Interviewer: We start with a nanobody and its target, a DUF1566 domain-containing protein from Chromatium okenii.

Target: MNTAAFGTIKPVKWSAAIWLCWAFFHCAMAADIPSAADRCVGGVAETTPSTDFATIDDGSRVLHKPTTLEWQSCALGQKWNAANGICDGKPQIFSWAQVTRLTATLTDNWRLPTDAELLSIVEKCHLAPAINTQVFPNTPGTLFWSASLDKGSVERIWSVSFFTGKPHRPGKIQTAKIRLVRGTFKPPAP

Starting nanobody: QVQLVESGGGLVQAGGSLRLSCAASGITSDIDAVGWYRQAPGKERELVAGIYVDNGLTYYADSVKGRFTISRDNAKNTVYLQMNSLKPEDTAVYYCAAASTYGRSGYYWGQGTQVTVSS

How do they sit together?

Designer: All three binding loops take part. Counting sequentially along each chain, rather than by an antibody scheme, the binder's Ala33, Leu47, Tyr52 and Ala99 gather around target Phe163. In CDR2, Asp54 forms a salt bridge with target Lys177, while CDR3 hydrogen-bonds to target Asn138 and nearby backbone. Framework residues cover target Leu127. Every structure and effect on binding here is computed by a structure prediction model, not measured.

Interviewer: With that design as the baseline, what does Asp32→Leu in CDR1 do?

Designer: It scores far below the baseline. Asp32 rests against target Pro140 and Thr142, and with leucine the model cannot place the binder reliably. Leucine is similar in size but nonpolar, so the spot may need a polar or charged group.

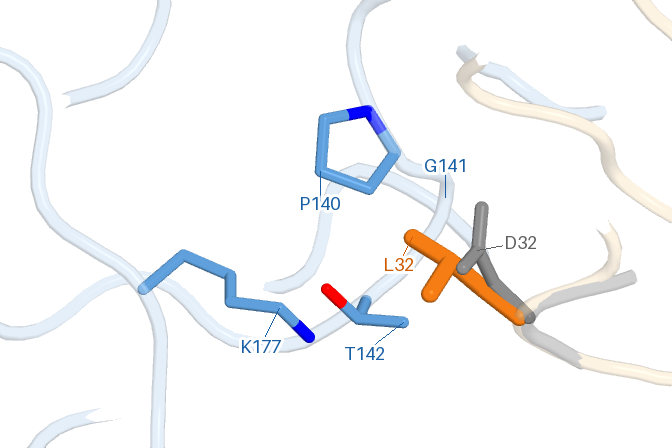
Asp32→Leu laid onto the earlier pose near target Pro140 and Thr142, with the old side chain gray, the new one orange and target residues blue. Only one of the repeated predictions is pictured each time, with dashes for its possible hydrogen bonds; the description keeps to bonds found in a majority of the models.

Interviewer: The next round combines Gly35→Asn, Tyr52→Ser and Ser100→Leu.

Designer: That also scores far below, with no dependable pose. Gly35 and Ser100 only graze the target, whereas Tyr52 lies against target Thr142 and Phe163 and hydrogen-bonds to Ser161. Serine may be too short to replace it, but the mutations can't be judged separately.

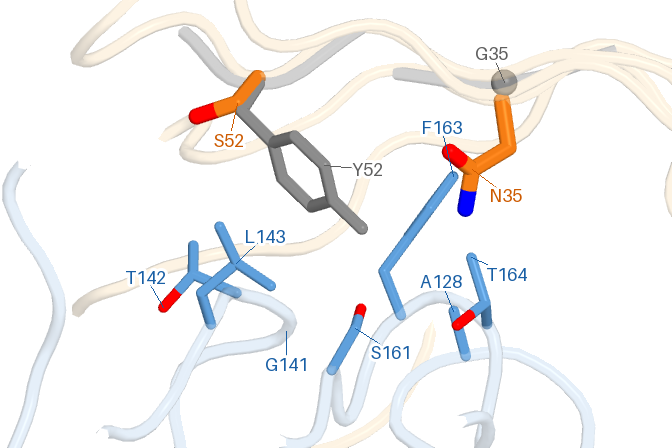
Tyr52→Ser and Gly35→Asn laid onto the earlier pose, near target Thr142, Ser161 and Phe163.

Interviewer: And Tyr52→Asn with Tyr59→Trp, both in CDR2?

Designer: The pair scores far below the baseline, and the docking is uncertain. Besides shrinking residue 52, it replaces the tyrosine that touches target Thr164 and hydrogen-bonds to Lys166 with a bulkier ring lacking the hydroxyl. Either could be responsible.

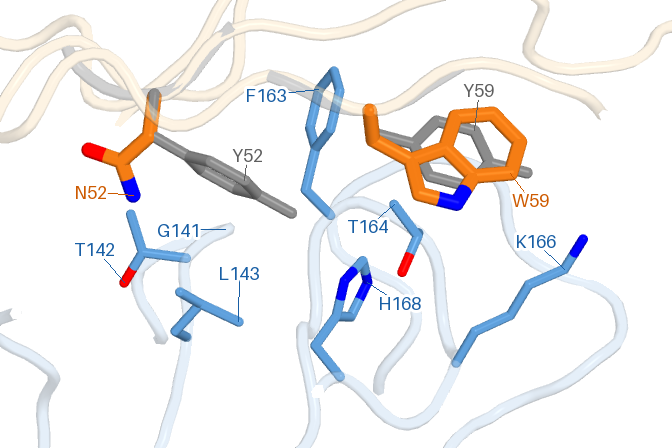
Tyr52→Asn and Tyr59→Trp laid onto the earlier pose, near target Phe163, Thr164 and Lys166.

Interviewer: What about Leu57→Arg, in the same loop?

Designer: Alone, it scores far below. Leu57 leans on target Gln174, and the arginine variant has no trustworthy pose. A long, positively charged chain may fit poorly where a compact hydrophobic one sits.

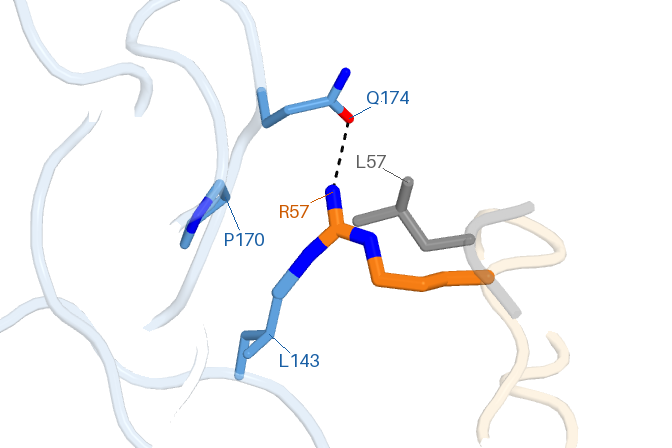
Leu57→Arg near target Leu143, Pro170 and Gln174.

Interviewer: Back in CDR1, how does Asp32→Asn fare?

Designer: Far below the baseline, again without a settled pose. Asparagine keeps the shape and polarity that aspartate presents to target Pro140 and Thr142, but drops the charge. Taken with leucine, this suggests the carboxylate itself matters.

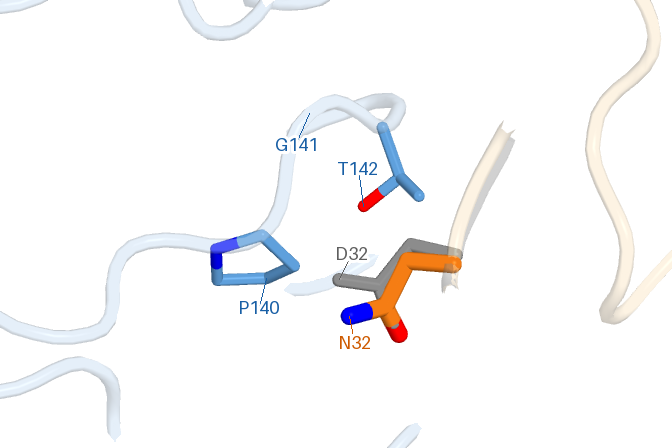
Asp32→Asn near target Pro140, Gly141 and Thr142.

Interviewer: Then Tyr52→Pro?

Designer: It scores far below too, and the model finds no convincing placement. Proline has neither tyrosine's reach toward target Phe163 nor its hydroxyl for Ser161, and it may also distort the start of CDR2.

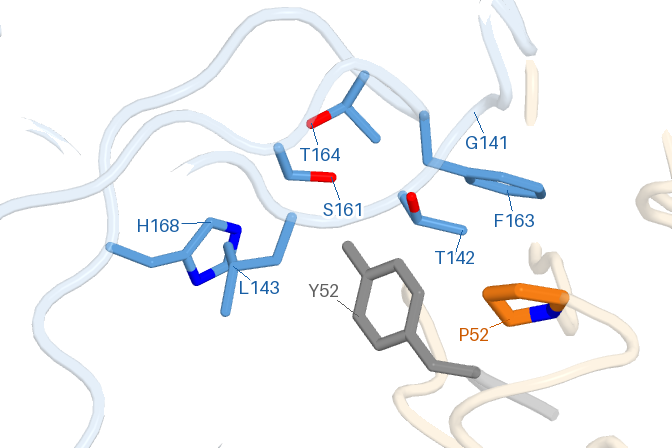
Tyr52→Pro laid onto the earlier pose, near target Thr142, Ser161 and Phe163.

Interviewer: How about Val34→Met, in CDR1, with Tyr52→Glu?

Designer: Together they score far above the baseline and replace it. Glu52 stays against target Thr142 and hydrogen-bonds to the backbone of Leu143. Binder Tyr59 trades its bond to target Lys166 for one to Ser161, and Asp32 gains a bond to the Gly141 backbone, though some framework contact goes.

So residue 52 needn't be aromatic. Glutamate plausibly reaches a backbone NH that serine, asparagine and proline cannot. Met34 only brushes target Phe163, as valine does, but its contribution isn't isolated.

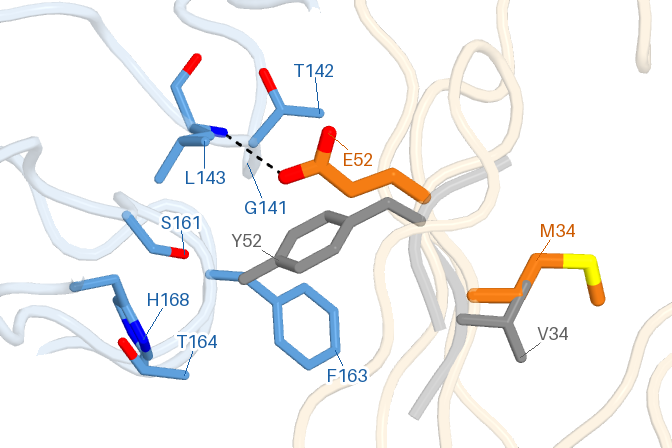
Tyr52→Glu and Val34→Met near target Thr142, Leu143 and Phe163.

Interviewer: From that new baseline, what does Tyr59→Phe give?

Designer: It scores below. The ring still meets target Ser161, Thr164 and His168, but the hydrogen bond to Ser161 and the contact with Phe163 disappear. Only a hydroxyl is removed, so that group probably helps position the ring.

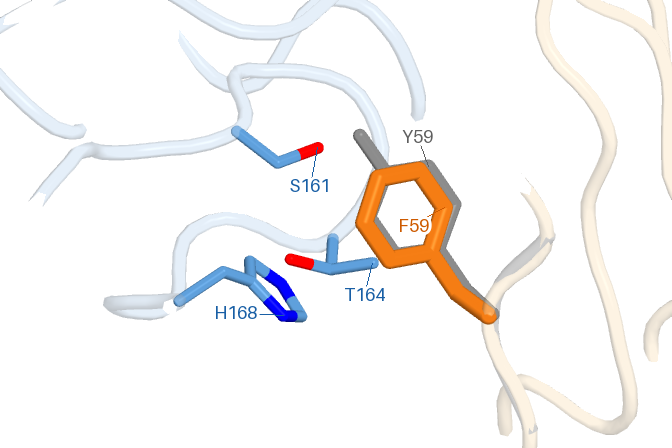
Tyr59→Phe near target Ser161, Thr164 and His168, with the old binder laid onto the new pose.

Interviewer: And Tyr107→Ala in CDR3?

Designer: This one scores above the baseline and is carried forward. Tyrosine rests on target Ala128, while alanine only skims Ala36, Leu127 and Ala128. No new contact explains the gain; perhaps a smaller side chain lets the loop settle more easily.

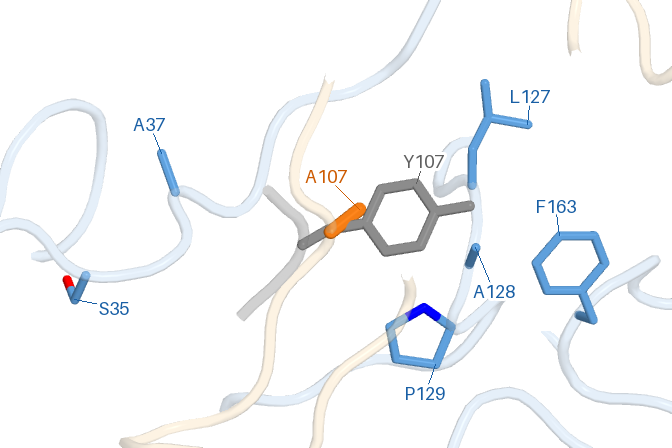
Tyr107→Ala near target Leu127, Ala128 and Pro129.

Interviewer: Next come Met34→Val, Glu52→Phe and Ala99→Tyr, the last in CDR3.

Designer: The combination scores far below. Phe52 spreads over target residues including Leu143 and Phe163, and Tyr99 extends across Pro129 and Thr139 to Gly141, bonding to the Thr139 backbone. Yet Glu52's bond to Leu143 vanishes, binder Leu47 leaves Phe163, and Asp54 leaves Ile93. The added rings may push their neighbors away, though no single mutation can be blamed. More contact doesn't guarantee stronger predicted binding.

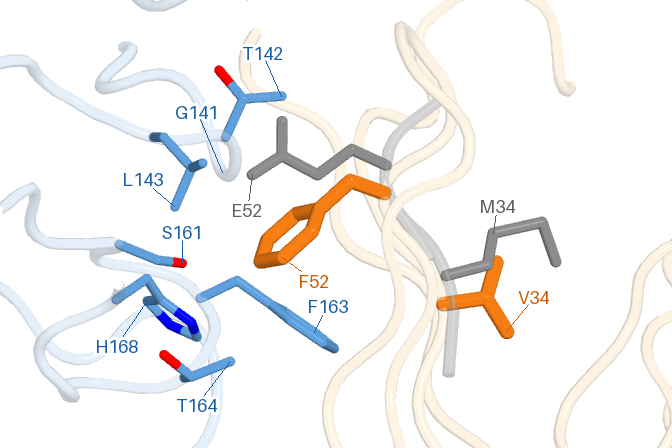
Glu52→Phe and Met34→Val near target Thr142, Leu143 and Phe163.

Interviewer: What happens with Asp32→Leu plus Arg104→Pro in CDR3?

Designer: They score far below the baseline. Leu32 touches target Pro91 and Pro140 but loses Thr142 and the Gly141 bond. Arg104 bonds to the backbone of target Asn84 and Gly85 and lies against Ile86, whereas proline makes no lasting contact. Binder Gly103 also loses its bond to Asn138.

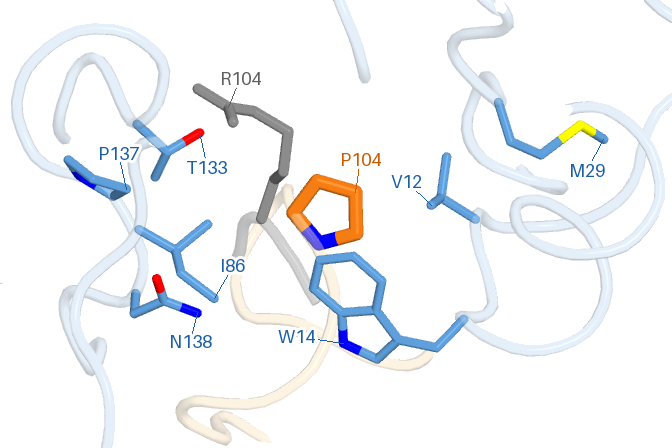
Arg104→Pro with target residues including Ile86, Thr133, Pro137 and Asn138.

Interviewer: And Arg104→Pro by itself?

Designer: It scores about level, so the baseline stays. Arginine's bonds go, as do those of Gly103 and Asp32, but binder Tyr102 now bonds to the target's Gly89 backbone and Ser105 to Asp38. The loop seems able to compensate, which points to Leu32 as the main cost in the previous round.

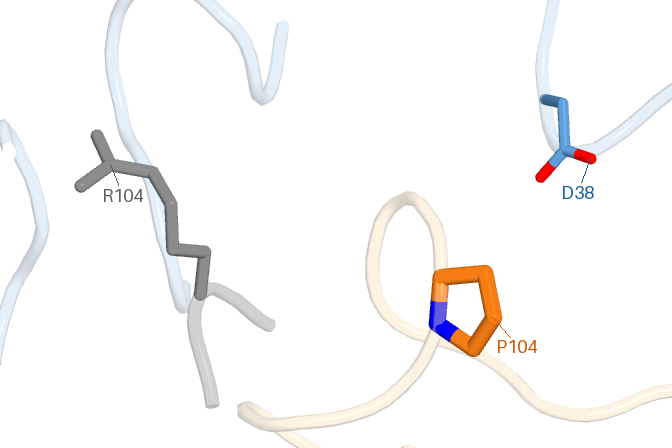
Arg104→Pro near target Asp38, with the old binder laid onto the new pose.

Interviewer: What about its neighbor, Ser105→Thr?

Designer: That scores roughly even and isn't kept. Serine sits lightly by target Ala36, Pro129 and Thr133, and threonine just grazes Thr133, so there appears to be room for a methyl. Binder Asp32 again loses its Gly141 bond, suggesting that this bond isn't why aspartate matters.

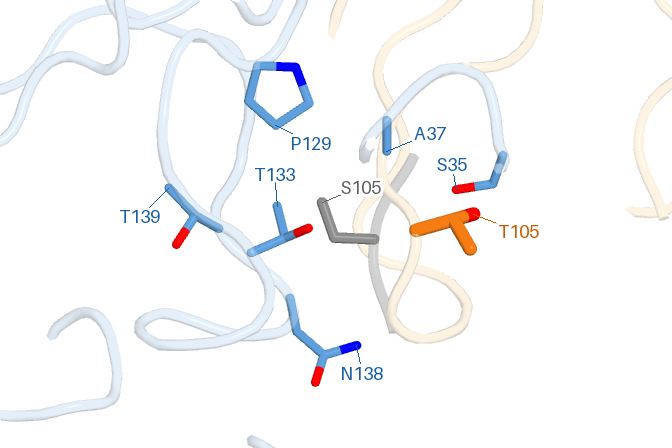
Ser105→Thr near target Pro129, Thr133 and Asn138.

Interviewer: Staying in CDR3, Tyr102→Asn with Gly106→Leu?

Designer: They score on a par with the baseline, which stands. Either residue at 102 hardly meets target Asn138. At 106, faint contact with target Ala128 and Pro129 becomes faint contact with Ser35, Ala37 and Asp38. Binder Arg104 loses its Asn84 bond, but both positions look peripheral.

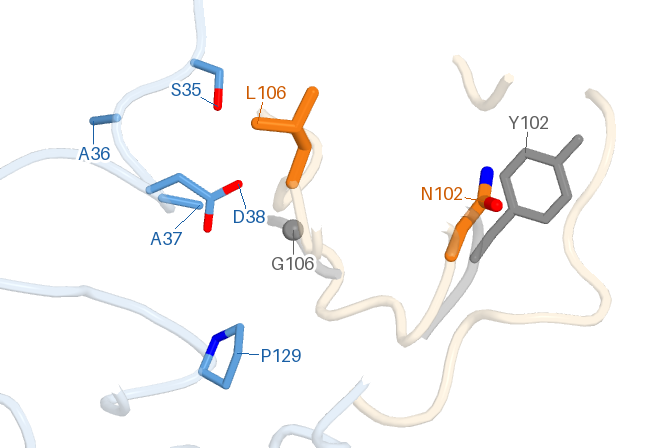
Gly106→Leu and Tyr102→Asn near target Ser35, Ala37 and Asp38.

Interviewer: How do Asp30→Ser in CDR1, Leu57→Val and Ala99→Ser do together?

Designer: They score above, and all three enter the baseline. Ala99's contact with target Ala128 gives way to a hydrogen bond from Ser99 to the Gly141 backbone, while Asp32 lets go of Gly141 and Thr142. Val57 rests on target Gln174 instead of Leu143, which Glu52 now lies against. Residue 30 goes from brushing target Lys90 to no consistent contact, and Arg104 picks up Gln134 and Pro137. Serine's small hydroxyl is a plausible help at 99, but the credit belongs to the set.

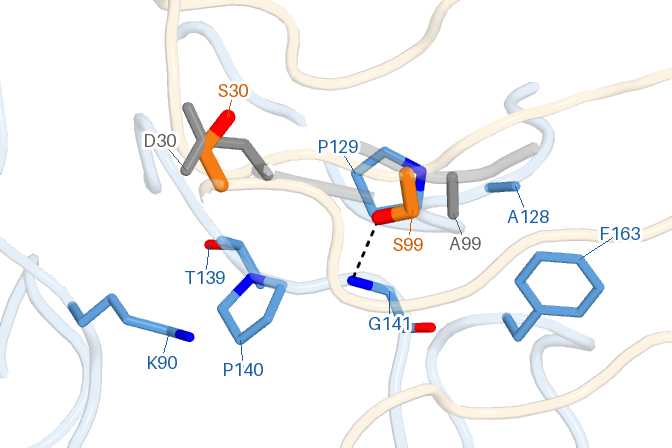
Ala99→Ser and Asp30→Ser near target Lys90, Ala128 and Gly141.

Interviewer: And Gly106→Trp?

Designer: It scores below the baseline. Tryptophan gains contact with target Ala36, but binder Arg104 loses its bonds to Gly85 and Gln134, and Thr101 leaves Pro91. Since leucine is tolerated here alongside Asn102, the likely trouble is the larger ring shifting the loop, rather than a strict need for glycine.

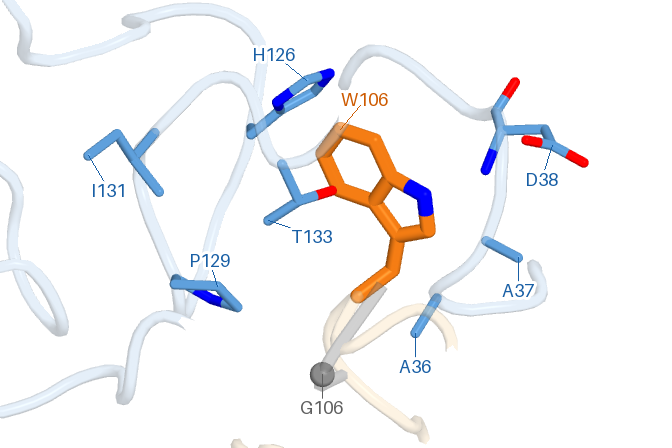
Gly106→Trp near target Ala36, Ala37 and Pro129.

Interviewer: Which design comes out best overall?

Designer: The one carrying Asp30→Ser, Val34→Met, Tyr52→Glu, Leu57→Val, Ala99→Ser and Tyr107→Ala. It scores far above the start, with a confidently predicted interface.

Final nanobody: QVQLVESGGGLVQAGGSLRLSCAASGITSSIDAMGWYRQAPGKERELVAGIEVDNGVTYYADSVKGRFTISRDNAKNTVYLQMNSLKPEDTAVYYCAASSTYGRSGAYWGQGTQVTVSS

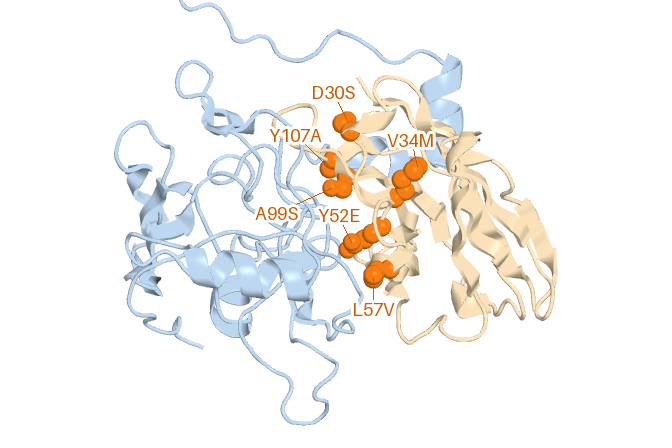
The whole final complex, with the target pale blue, the binder pale orange and side chains that differ from the start as orange spheres.

Interviewer: So what does this target want from a binder?

Designer: The predictions favor nonpolar cover for target Phe163 and Leu127, supplied by binder Ala33, Tyr37, Leu47 and Trp109, with well-placed polar groups nearby. They favor aspartate at 32, tyrosine with its hydroxyl at 59 for target Ser161, and a compact hydrophobic residue at 57. Glu52 and Ser99 reach the backbone of target Leu143 and Gly141, though each is supported only in combination, Glu52 alongside Met34. The best design also retains Asp54's salt bridge to target Lys177 and CDR3's backbone bonds to Asn138, neither tested directly.

Positions 102, 104 and 105 appear more forgiving, and alanine is preferred to tyrosine at 107. The predictions argue against leucine or asparagine at 32, proline at 52, arginine at 57, phenylalanine at 59 and tryptophan at 106. Less certainly, they disfavor short side chains at 52, or rings at both 52 and 99.